Designing a minibinder against an AsnC/Lrp ligand binding domain

The surface this binder covers is made of a helix, the neighboring strands and a connecting loop, with exposed hydrophobic side chains lying among glutamates and small polar groups. It belongs to an AsnC/Lrp ligand binding domain-containing transcription regulator from Roseobacteraceae. Every structure here is a model, and every gain, loss or tie is computed rather than measured.

Target sequence: MSTCLFIQIRCRPGTTYLVAEEIALREIHSELYSTSGDFDLLMKLYIPKGEDVGVYINDHLLDIDGIERSLTTMTFKVF

Starting binder, 69 residues: SLTELDVHIALINVAKDLLPEYSAQEKKEVREQAFGRVLRGWRERGIDEPEELKRLAEDVVREVAAERQ

Folding the sequences together gives this model.
């Protein structure tokens, strides 16, 4: 069973296009959105069953140049 | 209002949805070929609704993929 996450991403000014392109090339997202407010992008993704959420995000997302902050929201099953 | 970033993101999402069998590099190539066409259509039609931009991106991605066959 995959864990569904939403990650809000704040990018350094001028880097959002490049961050989005790198996300696309790594194929880590299910959906990607531009957003207003304190964050620039909202990403939906699924993490493989049994993976540690923090480790997965660190290994696959956080080394992308241009990311200043991220905020992860985990989801639970809906009935 | 919509921006060039929105065109880029629409193409990222649309290529993933319509071309799941393509490699990441192949999807990148499709997006690059599609970008100028989507940008022109967006500007010429005065598109300001996200759903309409997505439909334009879908149409262009399908055209580019067919041309690559």
């Amino acid at each position: 069973m995959s864990t569904c996450l939403f990650i809000q991403i704040r990018c350094r000014p001028g880097t959002t296009y490049l961050v989005a392109e790198e996300i696309a090339l790594r194929e880590i997202h299910s959906e990607l959105y531009s957003t207003s407010g304190d964050f620039d992008l909202l990403m939906k993704l699924y993490i493989p069953k049994g993976e540690d959420v923090g480790v997965y995000i660190n290994d696959h997302l956080l080394d992308i140049d241009g990311i200043e902050r991220s905020l992860t929201t985990m989801t639970f099953k809906v009935f | 209002s919509l921006t060039e970033l929105d065109v880029h993101i629409a193409l990222i999402n649309v290529a993933k949805d319509l071309l799941p069998e393509y490699s990441a590099q192949e999807k990148k190539e499709v997006r690059e070929q599609a970008f100028g066409r989507v940008l022109r259509g967006w500007r010429e039609r005065g598109i300001d609704e996200p759903e309409e931009l997505k439909r334009l991106a879908e149409d262009v991605v399908r055209e580019v993929a067919a041309e690559r066959q």

The binder meets the target with its first two helices. Each mutant is made from, and compared with, the parent sequence, meaning the best design so far. Swaps always refer to binder residues.

1. How does predicted affinity change with Arg31Leu? Result: It falls sharply. In the parent sequence, Arg31 on the binder's second helix forms a salt bridge with target Glu21. Leucine is shorter and uncharged, and the mutant has no reliable bound model. Losing the charge pair is the likely cause.

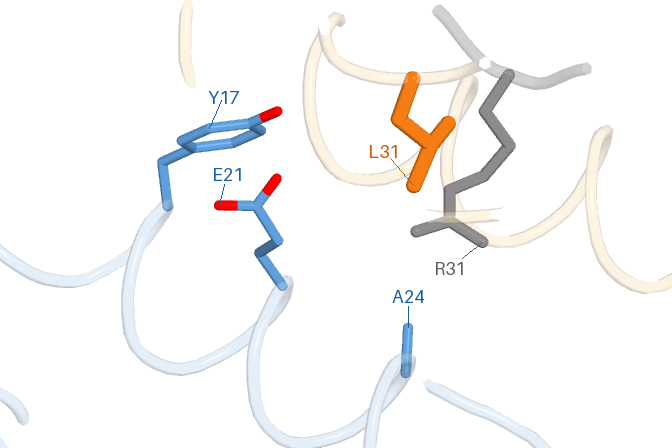
Arg31Leu beside target Tyr17, Glu21 and Ala24, with the old side chain in gray, the new one in orange and target residues in blue. Only one of the repeated predictions is pictured each time, with dashes for its possible hydrogen bonds; only those that persist from model to model count as bonds in the text.

2. With Leu5Ile, Ile12Phe and Arg31Lys, is the binder expected to hold on as well as before? Result: No, far less well. In the parent's first helix, Leu5 rests on target Thr16, and Ile12 on target Ala20, Ala24 and His29. Phenylalanine may crowd that patch, and lysine may lack arginine's reach, but the mutant's placement is uncertain and no swap can be singled out.

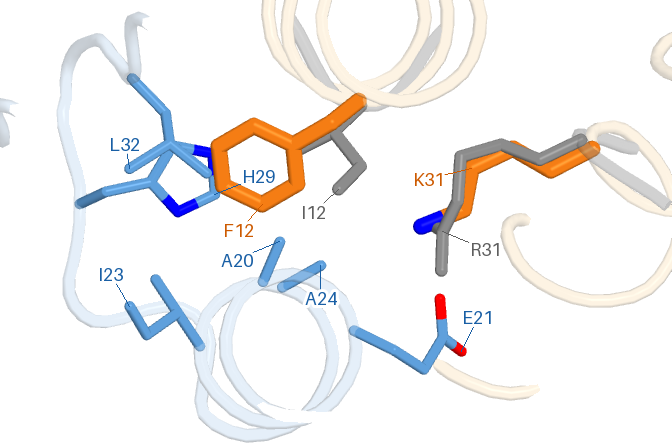
Ile12Phe and Arg31Lys laid onto the parent's pose, near target Ala20, Glu21, Ala24 and His29.

3. Is a mutant with Leu5Tyr, Ile12Val and Arg31Ala worth synthesizing for tighter binding? Result: No, it is predicted to bind much worse. It puts a large ring where leucine meets target Thr16, trims a hydrophobic contact and removes the salt bridge. No convincing complex emerges to show which matters most.

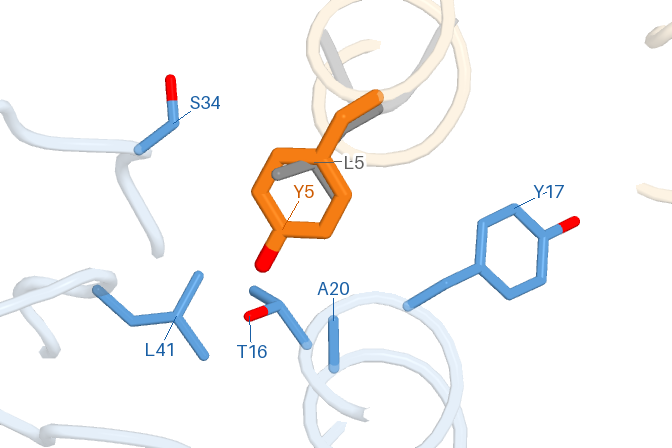
Leu5Tyr laid onto the parent's pose, near target Thr16, Tyr17 and Ser34.

4. Would Leu5Asn, Lys16Arg and Lys28His be expected to raise or lower binding? Result: Lower it, by a lot. The parent's Lys16 hydrogen-bonds to the backbone of target His29 and lies against His29 and Ser30, while its Lys28 leans on target Leu25. Polar asparagine may replace leucine poorly, but the swaps come together and leave no dependable pose.

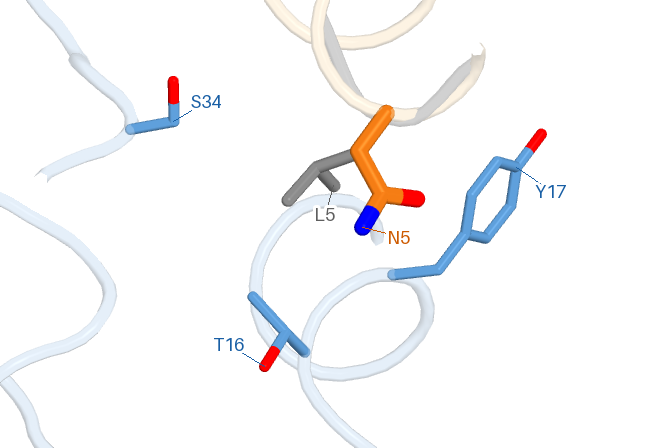
Leu5Asn laid onto the parent's pose, near target Thr16, Tyr17 and Ser34.

5. Is predicted binding gained or reduced with Ala24Met? Result: Greatly reduced. Binder Ala24, on the second helix, tucks its methyl group against target Leu25 and Glu27. The mutant cannot be docked with confidence, which suggests too little room for methionine.

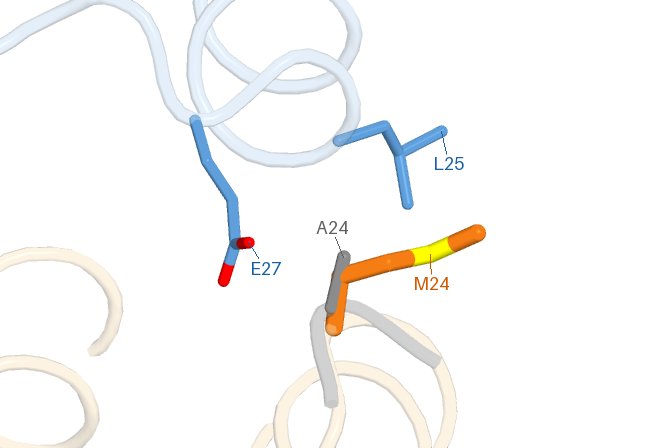
Ala24Met beside target Leu25 and Glu27.

6. What does Ala24Arg do to the modelled interaction? Result: It loosens it severely. Arginine could in principle pair with target Glu27, yet no trustworthy complex forms. With long side chains faring badly whether greasy or charged, size is probably the constraint.

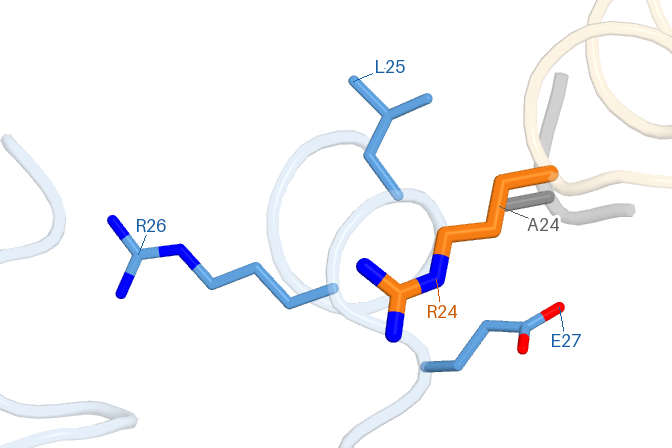
Ala24Arg beside target Leu25, Arg26 and Glu27.

7. What happens to predicted affinity with His8Phe? Result: It rises. Histidine on the binder's first helix lies against target Tyr17 and Glu21, and phenylalanine keeps both while reaching Ala20. Binder Leu5 also gains a backbone hydrogen bond to target Tyr17 and contact with Ser34. A less polar ring seems to suit this face of the target helix, and Phe8 joins the parent sequence.

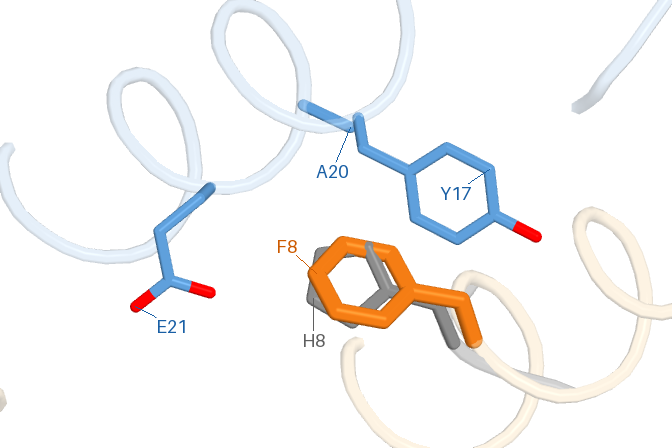
His8Phe beside target Tyr17, Ala20 and Glu21.

8. Does the modelled Leu5Val mutant keep its grip? Result: No, it holds on far less well. Valine retains the packing and backbone hydrogen bond with target Tyr17 but loses Thr16 and Ser34. It appears too short to span the site as leucine does.

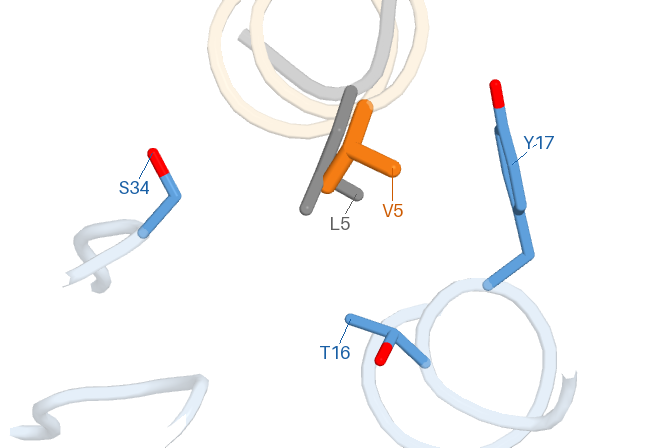
Leu5Val beside target Thr16, Tyr17 and Ser34.

9. Is Asn13Gln worth making if the goal is tighter binding? Result: Likely yes, as predicted binding improves. Both amides hydrogen-bond from the first helix to the backbone of target Leu32, and binder Ile12 loses its contact with target His29. These contacts do not explain the gain. Gln13 is carried forward.

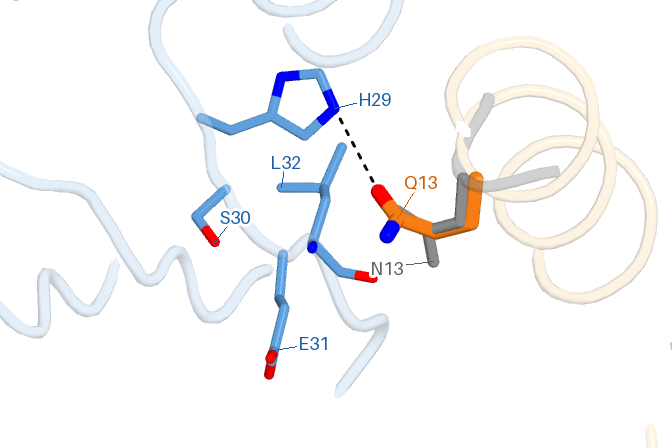
Asn13Gln beside target His29, Ser30, Glu31 and Leu32.

10. Should we expect Ile9Met to raise or lower binding? Result: Lower it, most likely. Binder Ile9 sits on target strand residues Leu32 and Tyr33. Methionine keeps these and adds Leu41, so extra reach is not enough. Its flexible chain may cost more to hold in place than compact isoleucine.

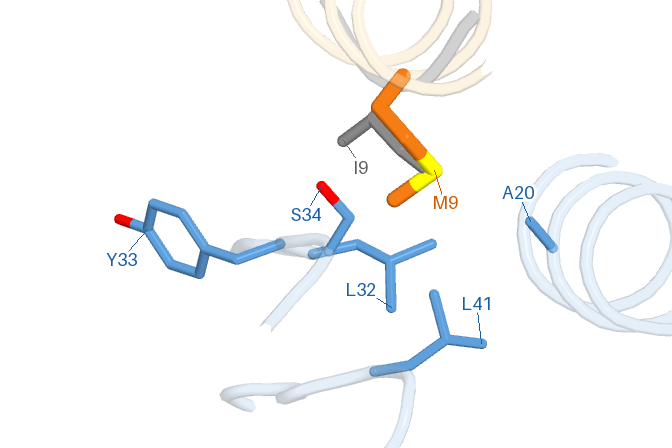
Ile9Met among target Leu32, Tyr33 and Leu41.

11. Does Gln13Ala gain or lose predicted binding? Result: Neither, it is about unchanged. The hydrogen bond to target Leu32 disappears, as does binder Ile9's contact with target Tyr33. That bond seems dispensable. Glutamine and alanine both favor helices more than asparagine does, which could account for all three variants. Gln13 stays.

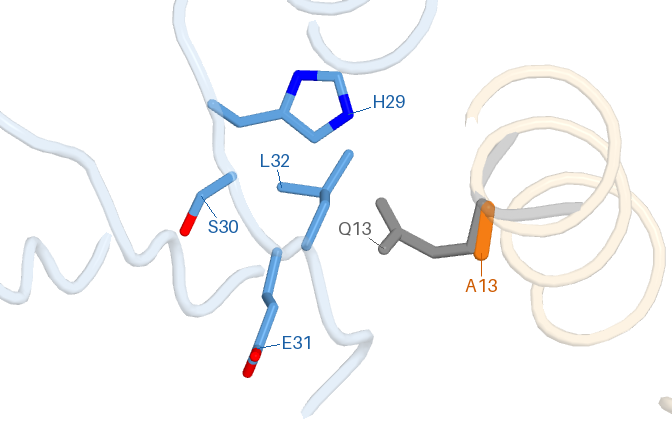
Gln13Ala beside target His29, Ser30, Glu31 and Leu32.

12. What does Ala65Val do to the predicted interaction? Result: Nothing notable. This position is on the binder's third helix, where neither side chain makes lasting contact with the target. The parent sequence keeps alanine.

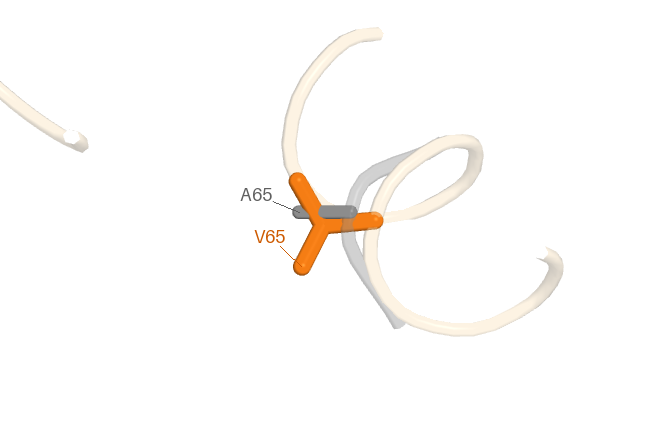
Ala65Val, with no target residue close enough to draw.

13. How does computed affinity respond to Gln25Asn? Result: It holds roughly steady. Either amide on the binder's second helix only grazes target Leu25, so shortening it probably gives up little. Gln25 remains.

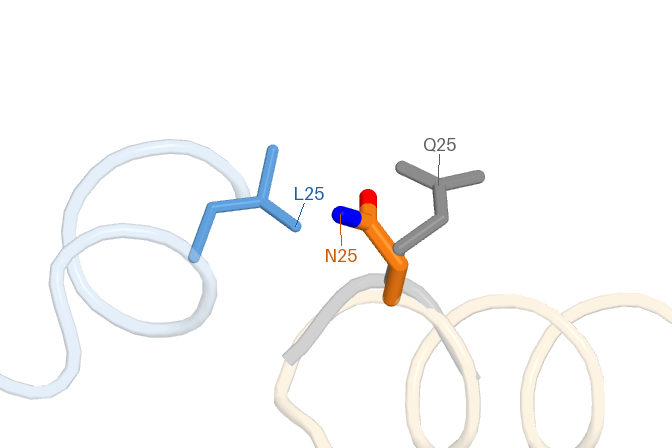
Gln25Asn near target Leu25.

14. Is Phe35Val predicted to hold the target as well as the parent? Result: No, less well. Neither residue at this second-helix position touches the target consistently, so contacts offer no explanation. Valine's branching near the backbone may unsettle the helix.

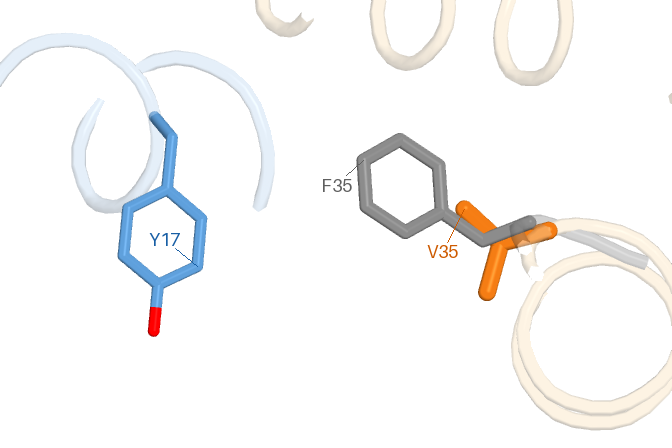
Phe35Val near target Tyr17.

15. Is Asp6Asn worth synthesizing for a tighter binder? Result: Probably not, since predicted binding is about the same. Both side chains hydrogen-bond from the first helix to target Ser34, so the negative charge looks unnecessary. Asp6 is retained.

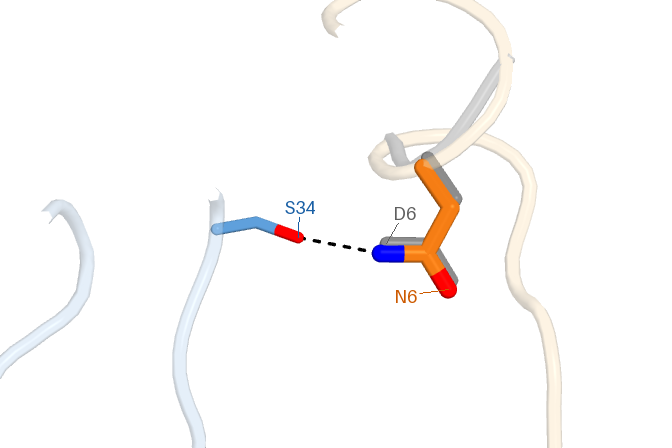
Asp6Asn beside target Ser34.

16. Would Phe8Tyr, Ala24Phe and Arg31Gln be expected to raise or lower binding? Result: Lower it, drastically, with no credible bound pose. The ring on target Tyr17, Ala20 and Glu21 gains a hydroxyl, the small binder Ala24 becomes bulky, and the salt bridge to target Glu21 loses its positive partner. The last two echo earlier losses, so tyrosine cannot be judged on its own.

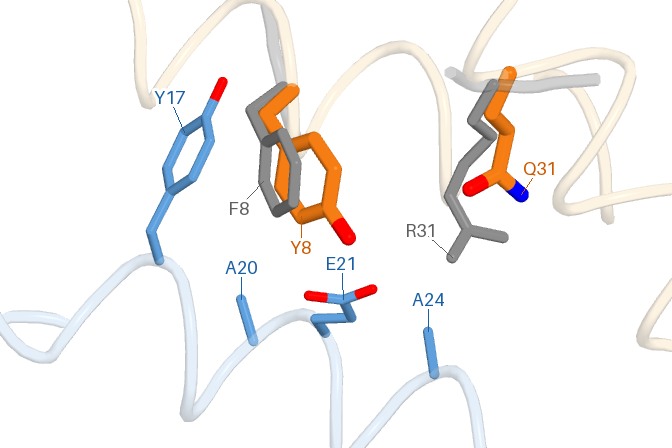
Phe8Tyr and Arg31Gln beside target Tyr17, Ala20, Glu21 and Ala24.

17. Is predicted binding gained or reduced with Lys16His, Glu32Gln and Phe35Arg? Result: Gained. Binder His16 gives up lysine's hydrogen bond to target His29 and only brushes His29 and Ser30. Binder Gln32, like the glutamate before it, has no persistent target contact. Arg35 skims target Tyr17, and Ile9 picks up target Leu41. The second-helix swaps add positive charge, which might suit the nearby acidic surface, but no swap is isolated. All three are kept.

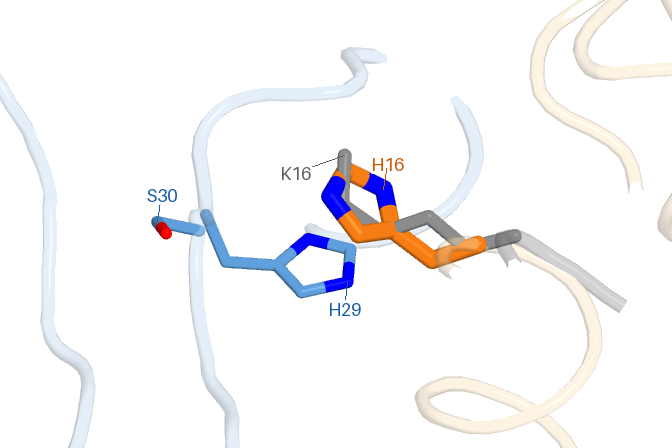
Lys16His beside target His29 and Ser30.

That mutant is the best design overall, carrying His8Phe, Asn13Gln, Lys16His, Glu32Gln and Phe35Arg. Its interface is modelled with confidence, and it is predicted to bind far better than the start.

Final binder: SLTELDVFIALIQVAHDLLPEYSAQEKKEVRQQARGRVLRGWRERGIDEPEELKRLAEDVVREVAAERQ

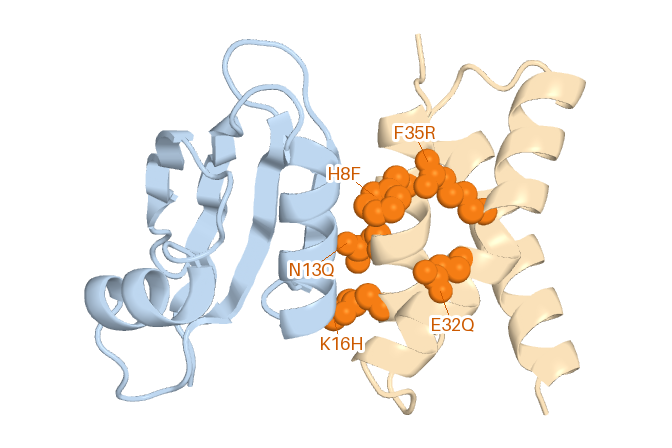
The final complex, with the target in pale blue, the binder in pale orange and side chains that differ from the start as orange spheres.

What does this target want from a binder? The predictions favor a hydrophobic stripe along the first helix: Leu5 spanning target Thr16, Tyr17 and Ser34, Phe8 on the target helix around Ala20, and Ile9 on target Leu32, Tyr33, Ser34 and Leu41. Binder Ile12 completes the stripe at target Ala20, Ala24 and Leu32, though it is never swapped alone. The polar edge is more forgiving, accepting aspartate or asparagine at binder position 6 and glutamine or alanine at 13.

On the second helix, the predictions favor a small residue at binder position 24 and an arginine at 31 to pair with target Glu21. Binder Lys27 bridges to target Glu27, and Lys28 lies across target Glu21 and Leu25, although neither is tested individually. The models argue against bulk at binder position 24, giving up Arg31, valine at 5 or 35, and methionine at 9.